A tyrosine sits toward the end of an exposed strand on a thioesterase from Bacteroidota, offering a partner both its ring and its backbone. This enzyme is the target of an 87-residue minibinder. Every structure and binding effect described here is computed, not measured.

Target: MYTAETIIRVRYSETDQMGYVYYGNYGQYYEVSRVEAMRNLGLPYKMVEEKGYIMPVVSMYVKYIKPAFYDDLLTLKTSIKELPNMRIKYDYEIFNEKKLLINYGETVHAFVKINVGKPFPAPEWLLEKLQPFF

Starting binder: GALPRRIIVRVKFKDEDGNTVEATIELRRDDPDNPFDFEVRVEMSGPAYAIRFGPARIDDTVVLGVQVFDANGNPITDLEVEQEFFN

Predicted starting complex, target first:
Amino acid sequence: MYTAETIIRVRYSETDQMGYVYYGNYGQYYEVSRVEAMRNLGLPYKMVEEKGYIMPVVSMYVKYIKPAFYDDLLTLKTSIKELPNMRIKYDYEIFNEKKLLINYGETVHAFVKINVGKPFPAPEWLLEKLQPFF
Amino acid sequence: GALPRRIIVRVKFKDEDGNTVEATIELRRDDPDNPFDFEVRVEMSGPAYAIRFGPARIDDTVVLGVQVFDANGNPITDLEVEQEFFN
Repeated sequence: MYTAETIIRVRYSETDQMGYVYYGNYGQYYEVSRVEAMRNLGLPYKMVEEKGYIMPVVSMYVKYIKPAFYDDLLTLKTSIKELPNMRIKYDYEIFNEKKLLINYGETVHAFVKINVGKPFPAPEWLLEKLQPFF
Repeated sequence: GALPRRIIVRVKFKDEDGNTVEATIELRRDDPDNPFDFEVRVEMSGPAYAIRFGPARIDDTVVLGVQVFDANGNPITDLEVEQEFFN
């Protein structure tokens, strides 16, 4: 499987009146992490678009275990555990500085050719980049 | 009172081609005494550019606000929203 890590420092604007990271903001943390995971694979999302594809979200799952607070340093692990076919699934785990799991989830994305506007199979150039990890 | 164990929010909107897209947001909790132990699942009937959900207005842990954005990053304002609560 392919795995990548991203470090996120919680900013004040990301916390709500309860002093916790706003629950809806974890989707943005997942986005940051998967974008960096793809960059480390050699496929920054700008390059994916230049190749004529976008990867819209079709489902998301988030499990909240413990809160995060302003100025926390979070380790986000993103994994791709299976070669994609019609869809790609990202798995996420978030750890605090004590290395405790505080959140996990998944997102599932389609591959859409920009000029066609409908789902397509995973492009060969993506499968080639992922193959060494499988 | 007691927090619902399950909340389902259904949002319907029209895509750029006039097709109806439905997004279903399900919140589930097993422990009503732990506001931090819950899960959220979002499912869409077709690819959408982005869906975001906002802060809870019923309770400190319930997500009620839903925003949907088109490919240009503009909010879609003609949303049909339904909510169901389960104990």

That tyrosine is target Y64. The binder's third strand pairs with the target's strand through backbone hydrogen bonds to V58, M60, V62 and Y64. Each variant below alters the working design, meaning the best binder so far.

Problem: What does R to V at position 41, in the third strand, do?

Solution: It ranks worse. Both side chains rest against target Y61, so the contacts do not explain the loss.

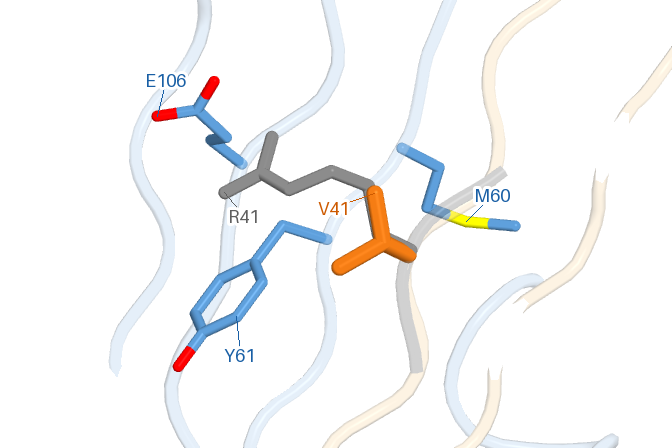
R to V at position 41, with the old side chain gray, the new one orange, and target M60, Y61 and E106 blue. Each close-up shows one of several predicted models, with close polar atoms joined by dashes; the text goes by what most predictions agree on, which may be fewer bonds.

Problem: How does F to L at position 38 fare with G to Q at position 54?

Solution: The variant ranks better and becomes the working design. Binder L38 keeps the phenylalanine's contacts with target Y23 and Y64. In the fourth strand, Q54 brushes target Y22, and A48 gains a backbone hydrogen bond with target V57. Neither substitution can be credited alone.

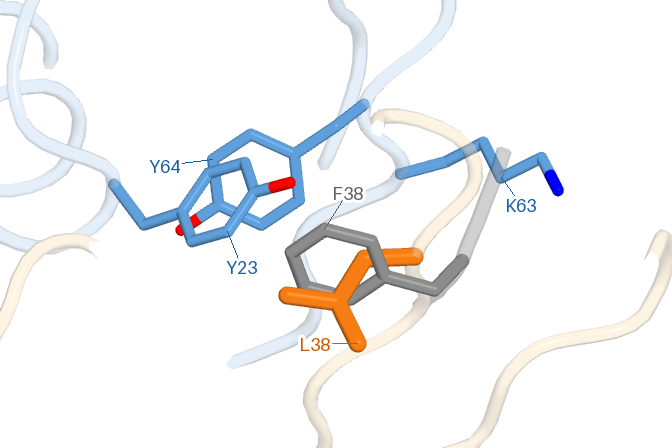
F to L at position 38, beside target Y23, K63 and Y64.

Problem: What follows from F to I at position 36, in a loop?

Solution: It is predicted to be very damaging. Isoleucine still meets target Y20, K66 and P67 but loses Y23 and Y64, suggesting that the larger ring spans this aromatic patch better.

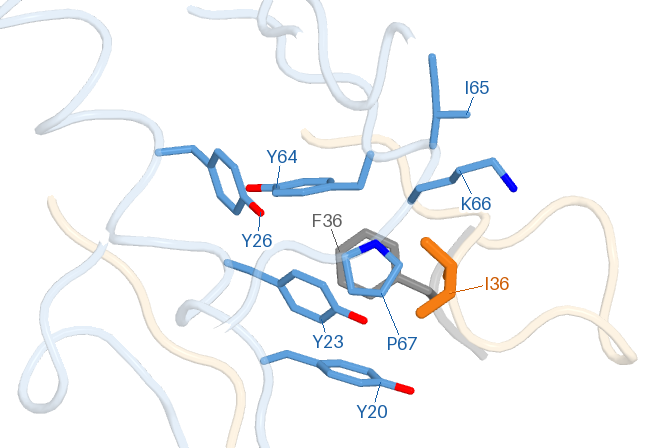
F to I at position 36, near target Y20, Y23, Y64, K66 and P67.

Problem: And E to V at position 39, in the third strand?

Solution: This is predicted to be helpful and is carried forward. Valine gives up a hydrogen bond to target Y61 while staying against Y61 and K63. Its preference for strands may contribute, but the contacts show no gain.

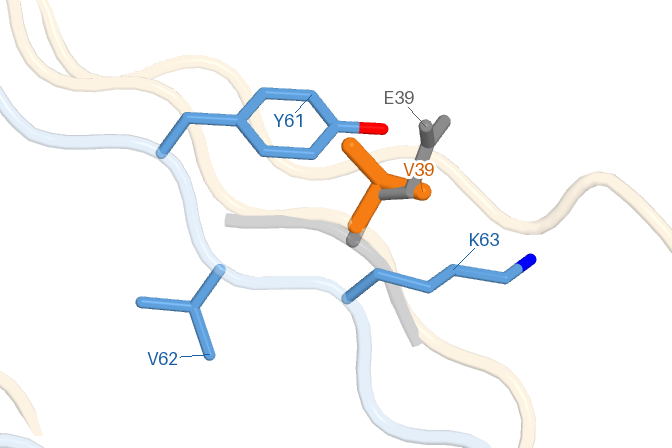
E to V at position 39, beside target Y61, V62 and K63.

Problem: What if F to I at position 36 accompanies Q to L at position 54?

Solution: The pair ranks far worse. Binder I36 keeps the ring's contacts in the current model and adds target K66. Binder Q54 lies against target Y22 and hydrogen bonds to the G24 backbone, whereas leucine, lacking an amide, only grazes G24. Since I36 is very damaging alone, leucine's share is unclear.

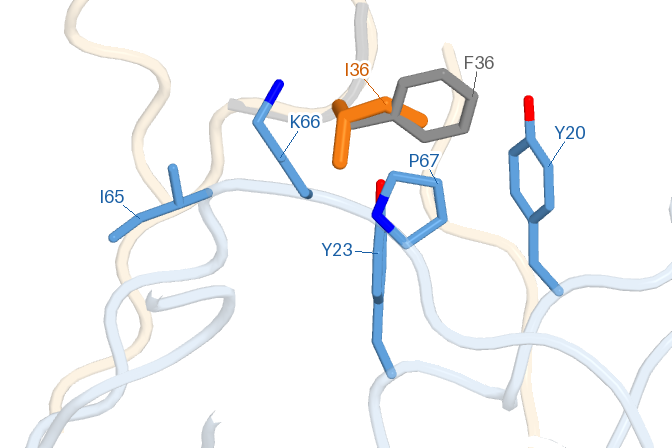
F to I at position 36, near target Y20, Y23, K66 and P67.

Problem: How does F to Y at position 53, in the fourth strand, compare?

Solution: The variant is a poorer predicted binder. Either ring contacts target M60. The added hydroxyl finds no hydrogen-bond partner on the target here, which may be the cost.

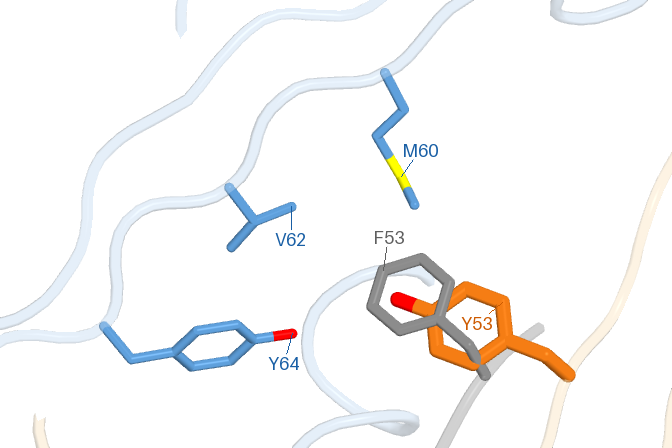
F to Y at position 53, beside target M60, V62 and Y64.

Problem: What comes of A to L at position 71, in a loop?

Solution: It is predicted to stabilize the complex and joins the working design. Alanine hardly reaches target I54, while leucine settles against I54 and P56, probably burying more nonpolar surface.

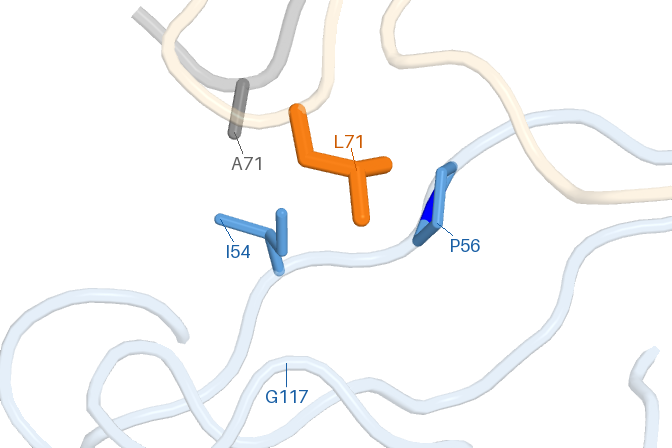
A to L at position 71, near target I54 and P56, with the old binder laid onto the new pose.

Problem: What does the reversal, V to E at position 39, do now?

Solution: It ranks about the same, and valine stays. Glutamate restores the hydrogen bond to target Y61 and still lies along Y61 and K63. Valine's earlier advantage seems to depend on context.

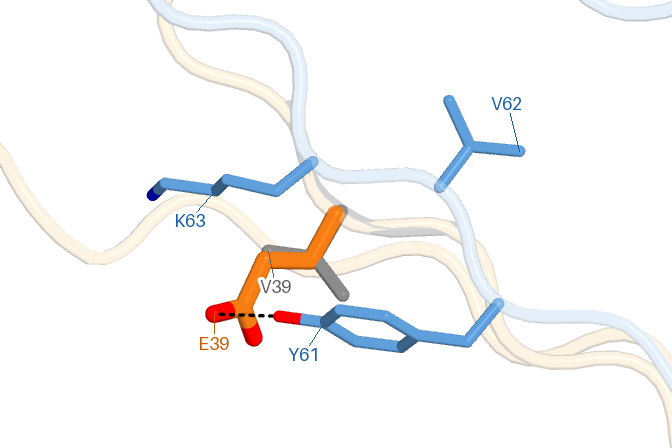
V to E at position 39, beside target Y61, V62 and K63.

Problem: How about F to I at position 36 with P to Y at position 47?

Solution: Together they are predicted to be harmful. The binder sits differently, with position 36 losing target Y23 and Y64 through P67, and loop position 47 losing target P56.

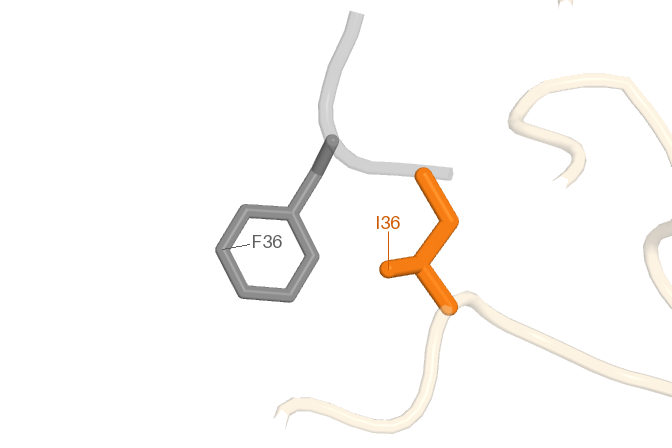
F to I at position 36, with the old binder laid onto the new pose.

Problem: What happens with F to M at position 36 and L to Y at position 38?

Solution: The variant ranks far worse. Both original residues touch target Y23 and Y64, and with them replaced, the binder cannot be placed reliably. Either substitution could be responsible.

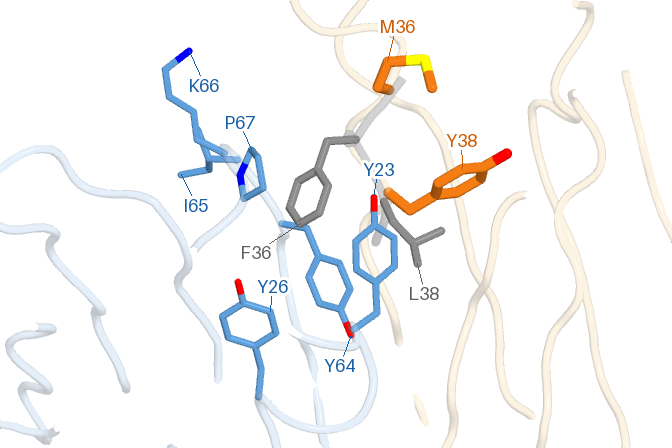
F to M at position 36 and L to Y at position 38, near target Y23, Y64 and P67.

Problem: Where does V to E at position 39 lead alongside P to D at position 47?

Solution: The pair is predicted to destabilize the complex. Binder E39 hydrogen bonds to target Y61 but leaves K63, and binder D47 leaves target P56. As the binder shifts, its D30, M44 and A48 lose interactions too. Since E39 alone is tolerated, the likelier cause is a charge replacing nonpolar proline.

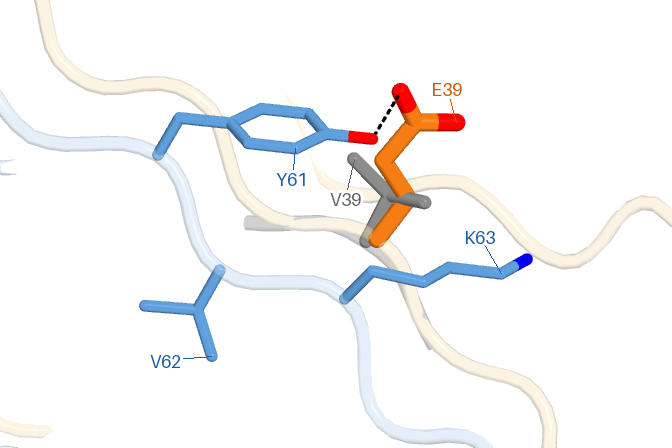
V to E at position 39, beside target Y61, V62 and K63.

Problem: What of D to N at position 37, P to A at position 47 and Y to V at position 49?

Solution: This is a far poorer predicted binder. It docks differently, losing binder D37's salt bridge to target K63, the proline's contact with target P56 and the tyrosine's glancing contacts. The three effects cannot be separated.

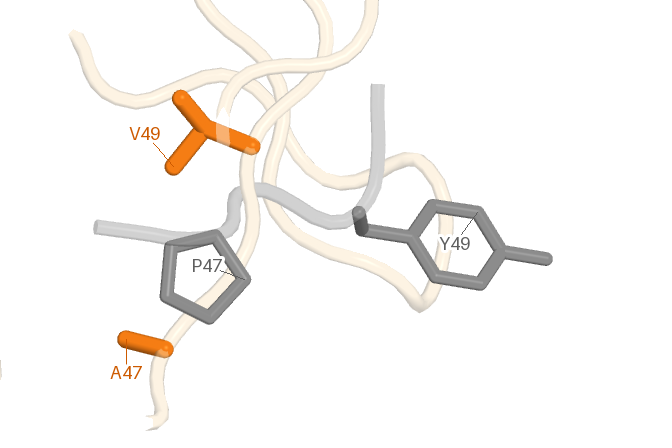
P to A at position 47 and Y to V at position 49, with the old binder laid onto the new pose.

Problem: How does V to W at position 42, in the third strand, fare?

Solution: It ranks worse. Tryptophan keeps target M60 and adds V57, V58 and S59, but binder M44, A48 and F53 each lose an interaction. The bulky ring probably crowds its neighbours.

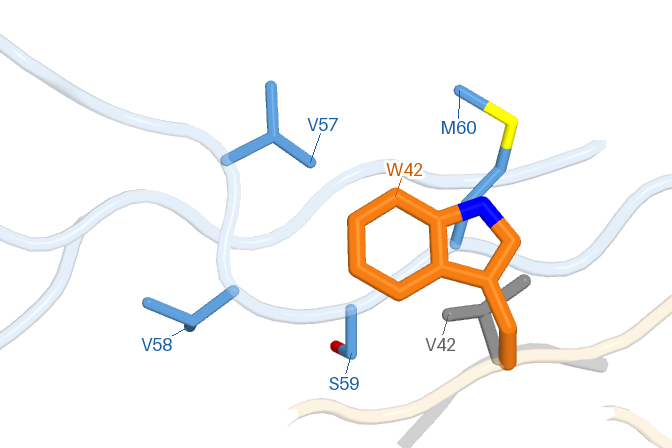
V to W at position 42, beside target V57 through M60.

Problem: What results from V to I at position 39, P to V at position 47 and A to W at position 50?

Solution: The combination is predicted to be damaging. The binder lies differently, and these positions lose target Y61, K63, P56 and a faint touch on V57. No single substitution can be blamed.

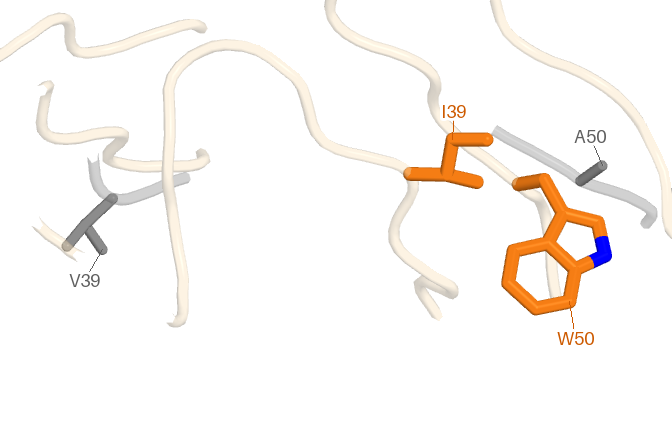
V to I at position 39 and A to W at position 50, with the old binder laid onto the new pose.

Problem: And V to Y at position 39?

Solution: It is predicted to be harmless, ranking about level, so valine remains. Tyrosine likewise leans on target Y61 and K63, suggesting room for varied side chains.

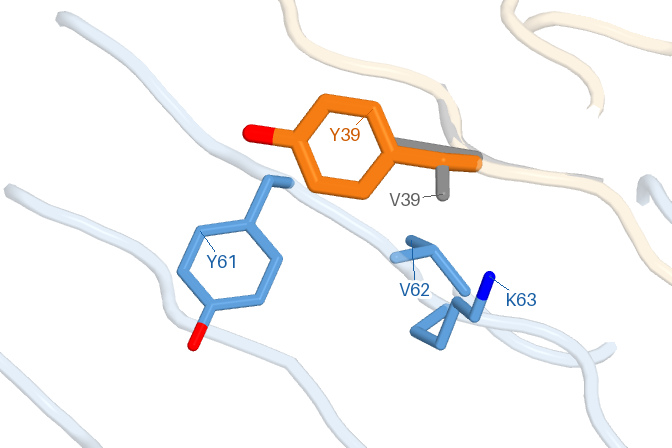
V to Y at position 39, beside target Y61, V62 and K63.

Problem: What do L to Y at position 38, Y to N at position 49 and I to Y at position 51 do together?

Solution: They rank far worse. Originally, the leucine contacts target Y23 and Y64 while the other two skim target V57. No dependable arrangement emerges afterward. Both variants carrying binder Y38 end this way, though neither isolates it.

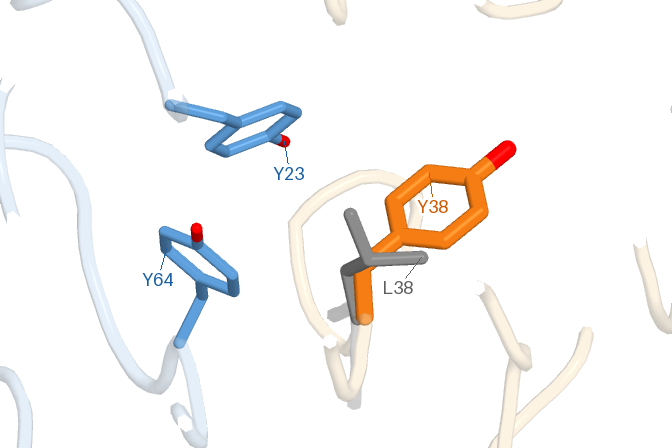
L to Y at position 38, beside target Y23 and Y64.

Problem: How about E to K at position 43 with A to S at position 48?

Solution: The result is a poorer predicted binder. Position 43 only brushes target V58 and S59 either way, but serine loses the backbone hydrogen bond to target V57. Binder P47 and L71 also leave target P56, and binder Q54 loses its bond to target G24, suggesting a disturbed fit.

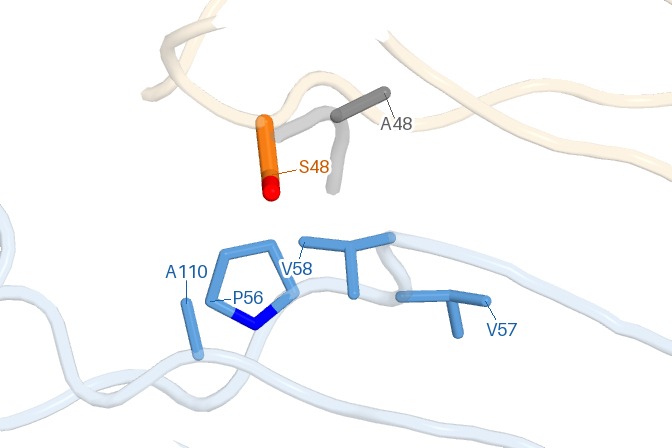
A to S at position 48, near target P56, V57 and V58.

Problem: What is the effect of L to E at position 38?

Solution: It is predicted to destabilize the complex greatly. The binder docks differently, and this position loses target Y23 and Y64, backbone hydrogen bond included. Burying a charge against those rings is probably costly.

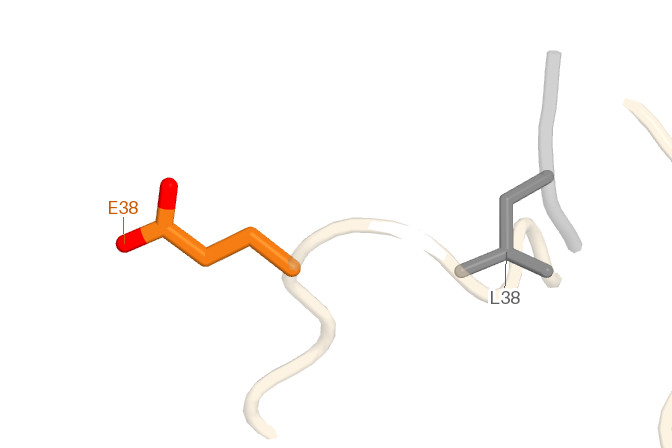
L to E at position 38, with the old binder laid onto the new pose.

Problem: What happens with V to E at position 39, F to Y at position 53 and P to Y at position 55?

Solution: The combination is predicted to be advantageous and is kept. Binder E39 regains its hydrogen bond to target Y61, and binder Y55, like the proline, meets target Y23. Binder Y53 keeps target M60, adds G24 and hydrogen bonds to Y64, a partner it lacks when introduced alone, which may explain the contrast. Binder Q54 gains contacts with target G24 and N25, while binder D30 loses its salt bridge to target K63. Credit belongs to the set.

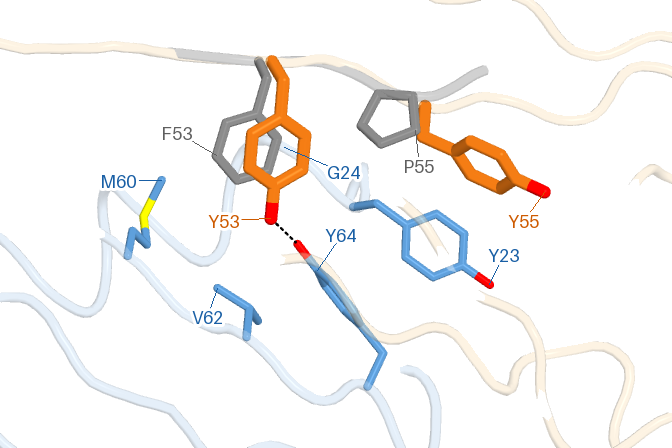
F to Y at position 53 and P to Y at position 55, near target Y23, G24, M60 and Y64.

This last variant is the best overall, ranking far better than the start, with a confidently predicted interface.

Final binder: GALPRRIIVRVKFKDEDGNTVEATIELRRDDPDNPFDLEVRVEMSGPAYAIRYQYARIDDTVVLGVQVFDLNGNPITDLEVEQEFFN

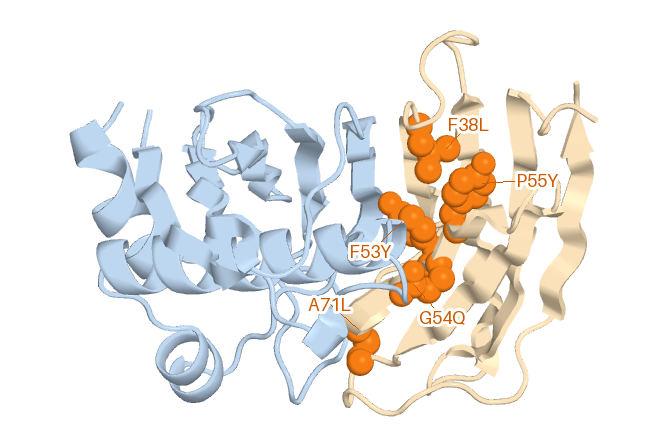
The final complex, with the target pale blue, the binder pale orange and side chains that differ from the start as orange spheres.

Against this target, the predictions favor a binder strand whose positions 38, 40, 42 and 44 pair with the backbone of target Y64, V62, M60 and V58. Around target Y23 and Y64, they favor aromatic F36 and a nonpolar residue such as L38 on the binder. Near target P56, they favor binder P47, A48 and hydrophobic L71. Binder R41 is worth keeping, as probably are the salt-bridging D37 and hydrogen-bonding Q54, while position 39 accepts valine, glutamate or tyrosine. Binder Y53 is favored only in company with E39 and Y55, where its hydroxyl finds a partner. The predictions advise against isoleucine at 36, glutamate at 38 and tryptophan at 42 and, less certainly, against tyrosine at 38 or replacing the proline at 47.